The starting design was a 119-residue nanobody, modelled against a DUF6894 domain-containing protein from Bradyrhizobium.

Target sequence: MTRYYFHVLDGTAVADEIGEEFSDIHAAKAEAVKLASGILADGLGETFWQGHPWQIVVRDSASPERGRIFFSLTLSAQE

Starting nanobody: QVKLQESGGGLVQPGGSLRLSCASSVPVSSIFRMGWYRQAPGKQRELVAGISSRGNTYYADSVKGRFTISRDDAKNTVFLQMNSLTTEDTAVYYCNALGFRGARANLYWGQGTQVTVSS

Structure prediction before any mutation:
Amino acid sequence: MTRYYFHVLDGTAVADEIGEEFSDIHAAKAEAVKLASGILADGLGETFWQGHPWQIVVRDSASPERGRIFFSLTLSAQE
Amino acid sequence: QVKLQESGGGLVQPGGSLRLSCASSVPVSSIFRMGWYRQAPGKQRELVAGISSRGNTYYADSVKGRFTISRDDAKNTVFLQMNSLTTEDTAVYYCNALGFRGARANLYWGQGTQVTVSS
């Protein structure tokens, strides 16, 4: 069992300090894809369209800047 | 917007128990993470316990085995059962939620409830 942390960066980092345990890294990655898909289907906000990248990063650390990265999705657009 | 209201704090003797409640203005099953943090005077806020939308739980080492976080979806409430309390547990306890409003992640905080463990 490993605890994975699902951080969202939308101009500022919002840390997932609680995380969730998975026995299988592939289950954690599948959950990350599901989370990202649901968020994107709801639509990206004005900060994204003003040029701020949107990112979801799955790490083995409660810090959004430390630990290994197991999944990363970054979207950006120019005005 | 997620609004959180804590209750259940108070004065208790060492070895005693308290149950904290955090009522949510939205279904707790739809919130990505909910947790309890605490802050003693002059100290940094620390995560005590957390629960995911799927029911997975987290406990800080200092409270493991003594505290239990649980969720009641019908009441839109998260609970923290605190047993075997010591003076080191004295703090303001805050309910916290990590939720999404569209693609934007937000942290929401309650006002806090005081827990005092004293003889």

All structures and changes in binding described here came from computation, and none was measured. Residues are numbered sequentially along each chain, without an antibody numbering scheme.

The nanobody lay across an acidic stretch of the target running from D16 to E21. Its CDR1 residue R33 formed salt bridges with target D16 and E20, rested against D16, I18 and G19, and hydrogen-bonded to the G19 backbone. From CDR2, S52, R54 and N56 gathered around target E20, while N56, T57 and Y58 met target R3. Framework residues Y37 and L47 touched target E17.

The rest of the interface was largely hydrophobic. Binder F32 lay against target F6 and L35. In CDR3, F100 covered target V8, L35 and I39, and A103 sat beside target L44 and W54.

## Round 1: R33N and A103V

Under R33N and A103V, predicted binding to the target was severely impaired. Binder N33 still reached target D16 and I18, but a short, neutral amide could not replace arginine's salt bridges. Binder V103 stayed against target L44 while losing the backbone hydrogen bonds to target G43 and W54. Either edit could have done the damage, and the starting design remained the current lead.

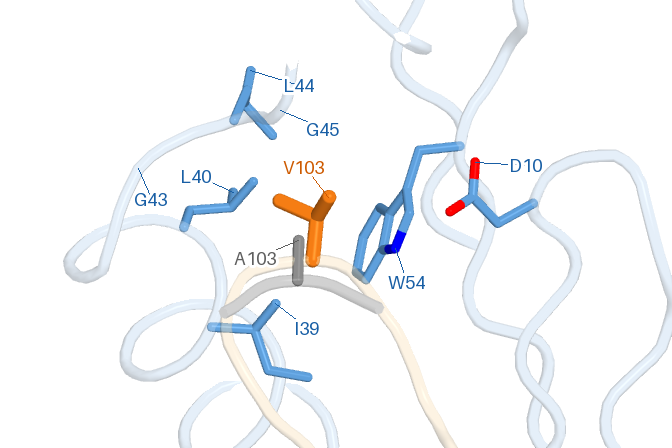
Binder edit A103V near target G43, L44 and W54, with the old side chain gray, the new one orange and target residues blue. Throughout, dashed lines are the polar contacts of just the one model drawn; the text goes by what most predictions agree on, which may be fewer bonds.

## Round 2: R33N and L98V

The variant with R33N and L98V was predicted to bind far less well than the current lead. Binder N33 again offered target D16 a hydrogen bond without a complementary charge. In CDR3, L98 had also rested on target D16, whereas the shorter valine only grazed target V14. Both edits thus withdrew support from the same aspartate, which may explain the size of the loss.

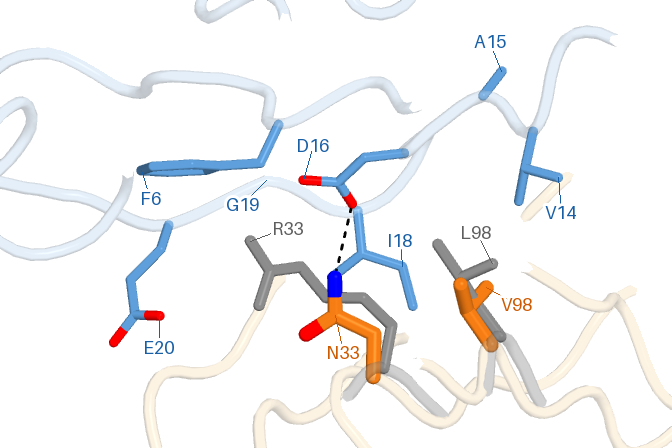
Binder edits R33N and L98V, with target V14, D16, I18 and E20.

## Round 3: R33K and R54N

With R33K and R54N, predicted affinity fell below that of the current lead. Binder K33 kept the salt bridge to target D16 and the bond to the G19 backbone, but no longer paired with E20. That glutamate also lost its hydrogen bond from binder S52, and its salt bridge with binder R54 became a hydrogen bond with N54. Leaving target E20 without a positive partner was a plausible cost.

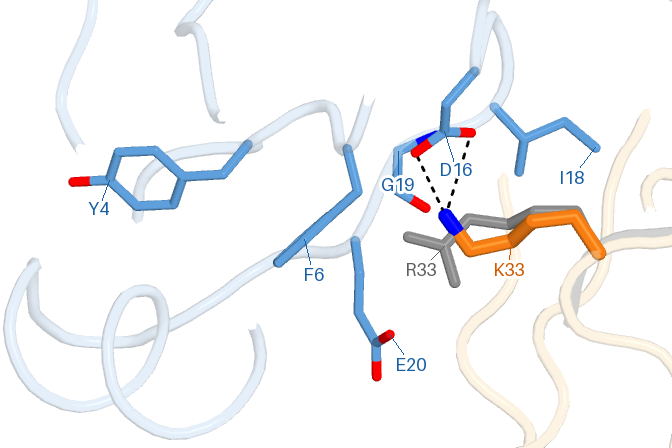
Binder edit R33K beside target D16, I18, G19 and E20.

## Round 4: G50A and R54K

When G50A and R54K were introduced into CDR2, the modelled complex was much weaker. Binder A50, like the glycine, only brushed target I18, while binder K54 left target E20 to lie against F22. Elsewhere, binder R33 fitted less closely against target D16 and G19, and binder Y37 lost its hydrogen bond to target E17. The added methyl group may have nudged this target loop, though its effect could not be separated from the lysine's.

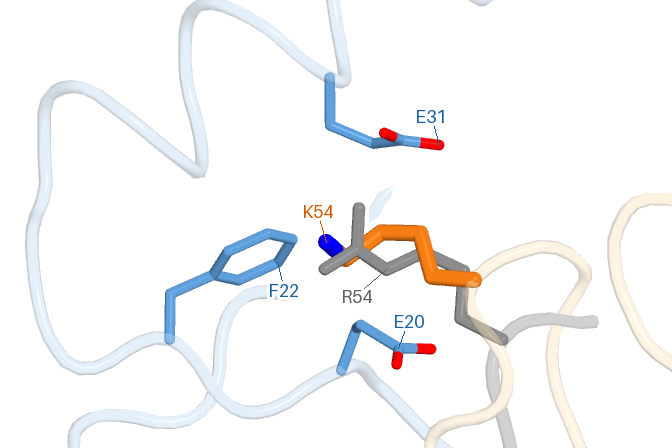
Binder edit R54K among target E20, F22 and E31.

## Round 5: R33G

Predicted binding under R33G alone was greatly impaired. Glycine removed the whole side chain that had spanned target D16 and E20 and lain along I18. The variant could not be placed reliably on the target, so its contacts were unknown, but the result suggested that binder R33 was an anchor.

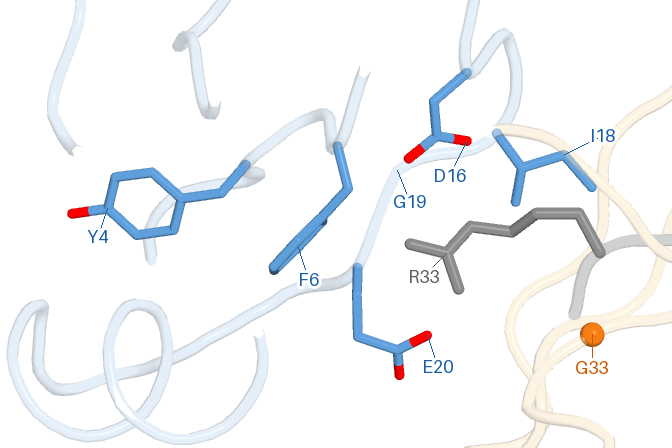
Binder edit R33G, with target D16, I18, G19 and E20.

## Round 6: S52G

The S52G variant paralleled the current lead in predicted binding. Serine's hydrogen bond to target E20 disappeared, and glycine made no lasting contact. Binder R33 also lost its links to target E20 and the G19 backbone, but binder N56 moved its hydrogen bond from target R3 to that backbone, and binder R54 reached target E31. The polar network seemed able to rearrange at little cost. The edit was not kept.

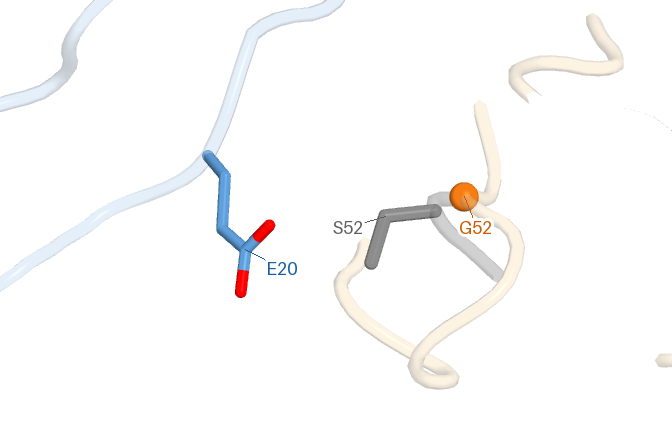
Binder edit S52G next to target E20.

## Round 7: G102R

With G102R, predicted affinity improved over the current lead. The CDR3 glycine had only skimmed target I39, D42 and G43. Arginine's backbone now hydrogen-bonded to target D42 and to the backbone of G45. Binder R104 settled against target D10, although binder F100 slipped off target L35 and binder A105 off target V8.

Because the new hydrogen bonds used the main chain, the gain may have come from replacing a flexible glycine and steadying the loop, more than from arginine's charge. This variant became the current lead.

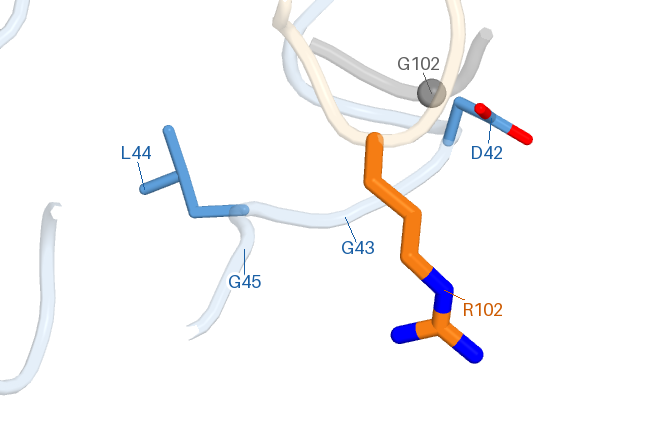
Binder edit G102R beside target D42, G43, L44 and G45.

## Round 8: R33W

Once R33W was introduced, the complex was predicted to be far weaker. No trustworthy binding arrangement emerged, so there were no new contacts to read. Tryptophan is large but uncharged, and bulk was apparently no substitute for an arginine between target D16 and E20.

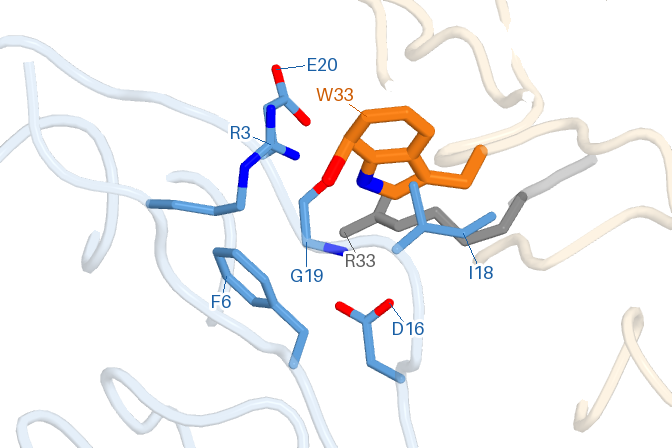
Binder edit R33W, with target F6, D16, I18 and E20.

## Round 9: A103M

Computed binding was preserved under A103M. Methionine kept alanine's contacts with target L44 and W54 and extended to I39, L40 and F48. However, the backbone hydrogen bond to target G43 was lost, as was a salt bridge between binder R104 and target D10. These losses may have offset the wider hydrophobic contact, and the edit was not carried forward.

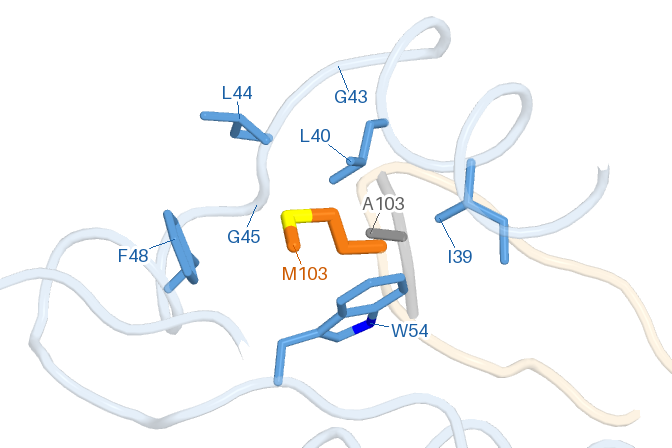
Binder edit A103M among target I39, L40, L44, F48 and W54.

## Round 10: R33N and T57Q

The variant carrying R33N and T57Q underperformed the current lead in predicted binding. Binder position 57 held target R3 through its backbone, and glutamine preserved that bond. Binder N33 once more gave up the salt bridges to target D16 and E20, making it the likelier cause, and binder L47 also drew away from target E17.

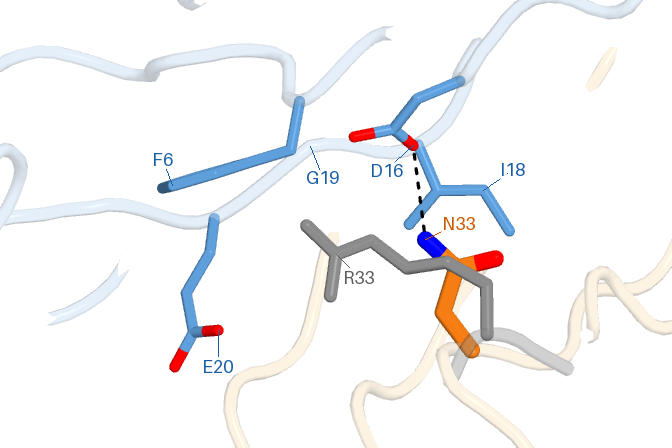
Binder edit R33N near target D16, I18, G19 and E20.

## Round 11: R33Y and S52N

With R33Y and S52N, expected affinity was sharply diminished. Binder Y33 touched target I18 and hydrogen-bonded to the A15 backbone, but offered the acidic side chains no charge. Binder N52 made only glancing contact with target E20, as serine did in the current lead. The disturbance spread: binder F32 left target F6, and binder N56 traded its hydrogen bonds to target R3 and E21 for a bond to E20. Losing the arginine probably mattered most, given the earlier rounds.

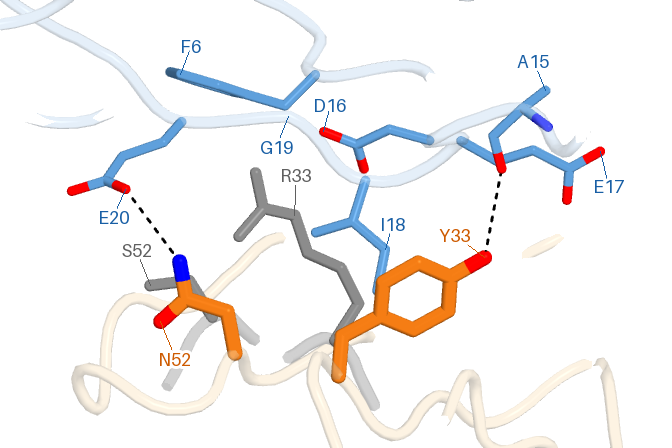
Binder edits R33Y and S52N, with target A15, D16, I18 and E20.

## Round 12: R54Y and Y58H

When R54Y and Y58H were introduced, the modelled complex was weaker. Binder Y54 exchanged the salt bridge with target E20 for hydrogen bonds to E31 and K34 on the target. Binder H58 stayed against target R3, added a hydrogen bond to it and touched target I18. The new contacts seemingly did not repay the departure from E20, although neither edit was tested alone.

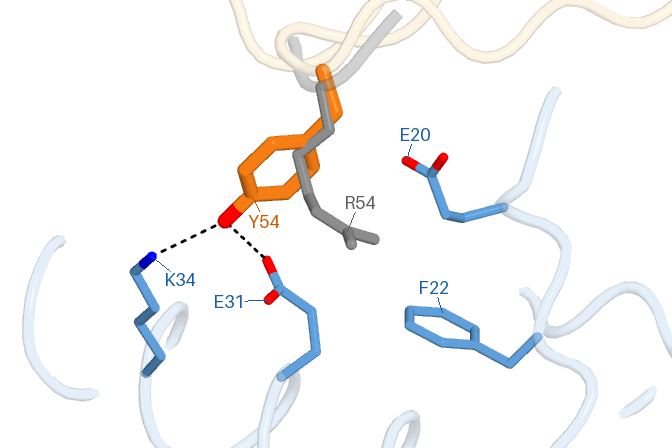
Binder edit R54Y among target E20, F22, E31 and K34.

## Round 13: R102K

Under R102K, predicted binding held steady. Lysine kept the backbone hydrogen bond to target D42 but lost the one to G45. This suggested that the G45 bond was dispensable and that the position did not specifically need arginine. The current lead kept R102.

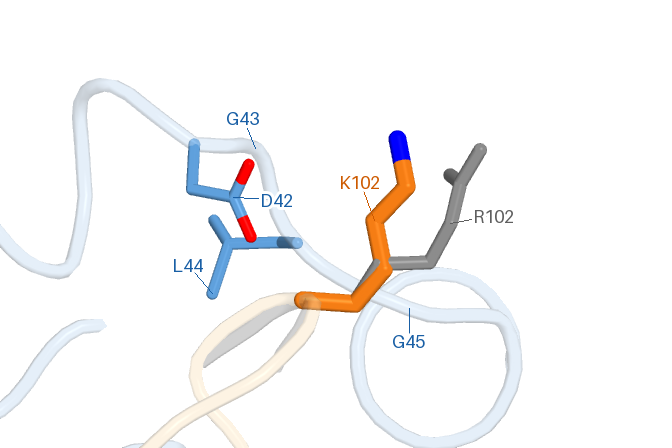
Binder edit R102K beside target D42 and G45.

## Round 14: R54H

The R54H variant matched the current lead in computed binding. Histidine replaced the salt bridge to target E20 with a hydrogen bond and lay against both E20 and E31. A salt bridge from binder position 54 therefore appeared optional, at least with R33 present and contact with target E20 maintained. The edit was not adopted.

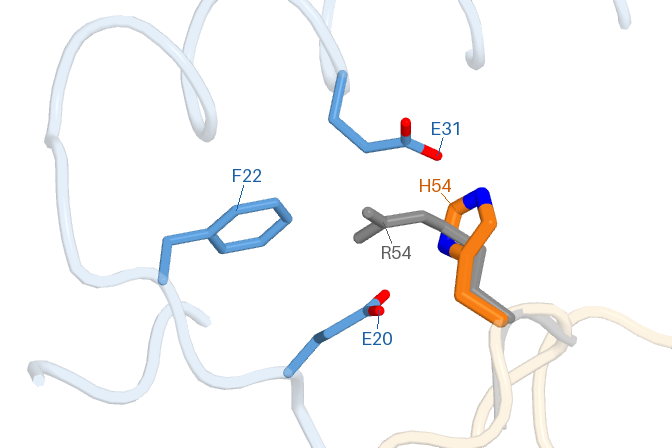
Binder edit R54H near target E20, F22 and E31.

## Round 15: S52A and A103G

With S52A and A103G, predicted affinity rose above that of the current lead. Binder A52 rested against target E20, which serine had by then scarcely reached. Binder G103 kept the backbone hydrogen bond to target W54, while giving up the bond to target G43 and alanine's nonpolar contacts with L44 and W54. Binder F100 regained its contact with target L35.

Glycine may have let CDR3 settle differently, or alanine may have fitted better where a hydroxyl was doing little. Neither edit could be credited alone, and both joined G102R in the current lead.

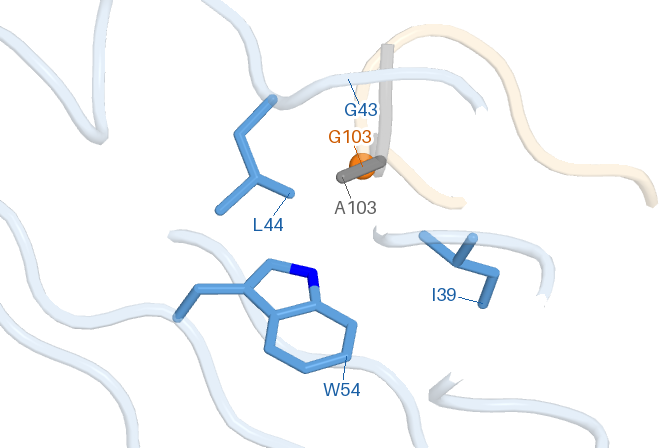
Binder edit A103G, with target I39, G43, L44 and W54.

## Round 16: F100V and R102F

Introducing F100V and R102F gave a weaker predicted complex. Binder F100 had stretched from V8 on a target strand to L35 and I39 on a target helix, whereas valine reached only V8. Binder F102 leaned on target D42 but lost the backbone hydrogen bonds to D42 and G45. Either loss could account for the result, which came despite a new salt bridge from binder R101 to target D42.

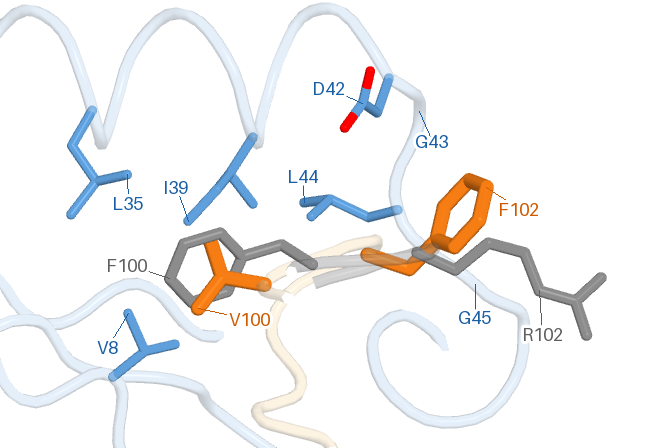
Binder edits F100V and R102F among target V8, L35, I39 and D42.

## Round 17: R33K and R54S

Predicted binding was impaired under R33K and R54S. Binder K33 held target D16, I18 and G19 but missed E20. Binder S54 hydrogen-bonded to target E20, where arginine had formed salt bridges with both E20 and E31, and binder N56 lost its bond to target R3. As in round 3, the likely problem was that target E20 had no positive partner left. Neither edit was kept.

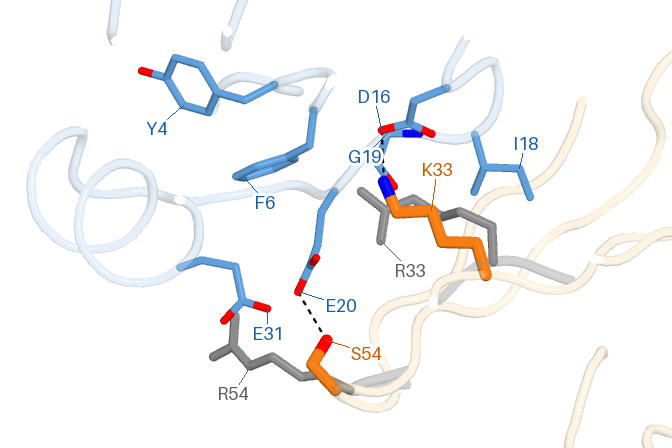
Binder edits R33K and R54S, with target D16, G19, E20 and E31.

## What the predictions favor

The best design carried S52A, G102R and A103G. It was predicted to bind far better than the starting nanobody, and its interface was modelled with confidence.

Final sequence: QVKLQESGGGLVQPGGSLRLSCASSVPVSSIFRMGWYRQAPGKQRELVAGIASRGNTYYADSVKGRFTISRDDAKNTVFLQMNSLTTEDTAVYYCNALGFRRGRANLYWGQGTQVTVSS

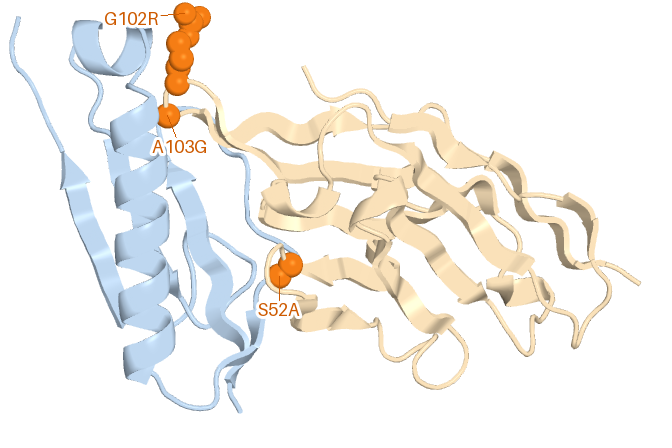
The whole final complex, with the target pale blue, the binder pale orange and the side chains that differ from the start as orange spheres.

Above all, the predictions favored arginine at binder position 33, facing target D16 and E20. Every variant that replaced it did worse, though only glycine and tryptophan were tried alone. Position 54 accepted arginine or histidine, both of which stayed against target E20. Position 52 tolerated small residues and did not need a hydroxyl.

In CDR3, the predictions favored arginine or lysine at 102, with the backbone bonded to target D42. The best design kept phenylalanine at 100 across target V8, L35 and I39. At 103, methionine's extra bulk brought no predicted gain, while glycine did well in combination with A52. Binder F32, Y37, L47 and N56 also lined the interface but were never varied.

The changes to avoid were replacing binder R33 and stripping target E20 of its positive partners. G50A with R54K, R54Y with Y58H, and F100V with R102F also lowered predicted binding, although each was tested only as a pair.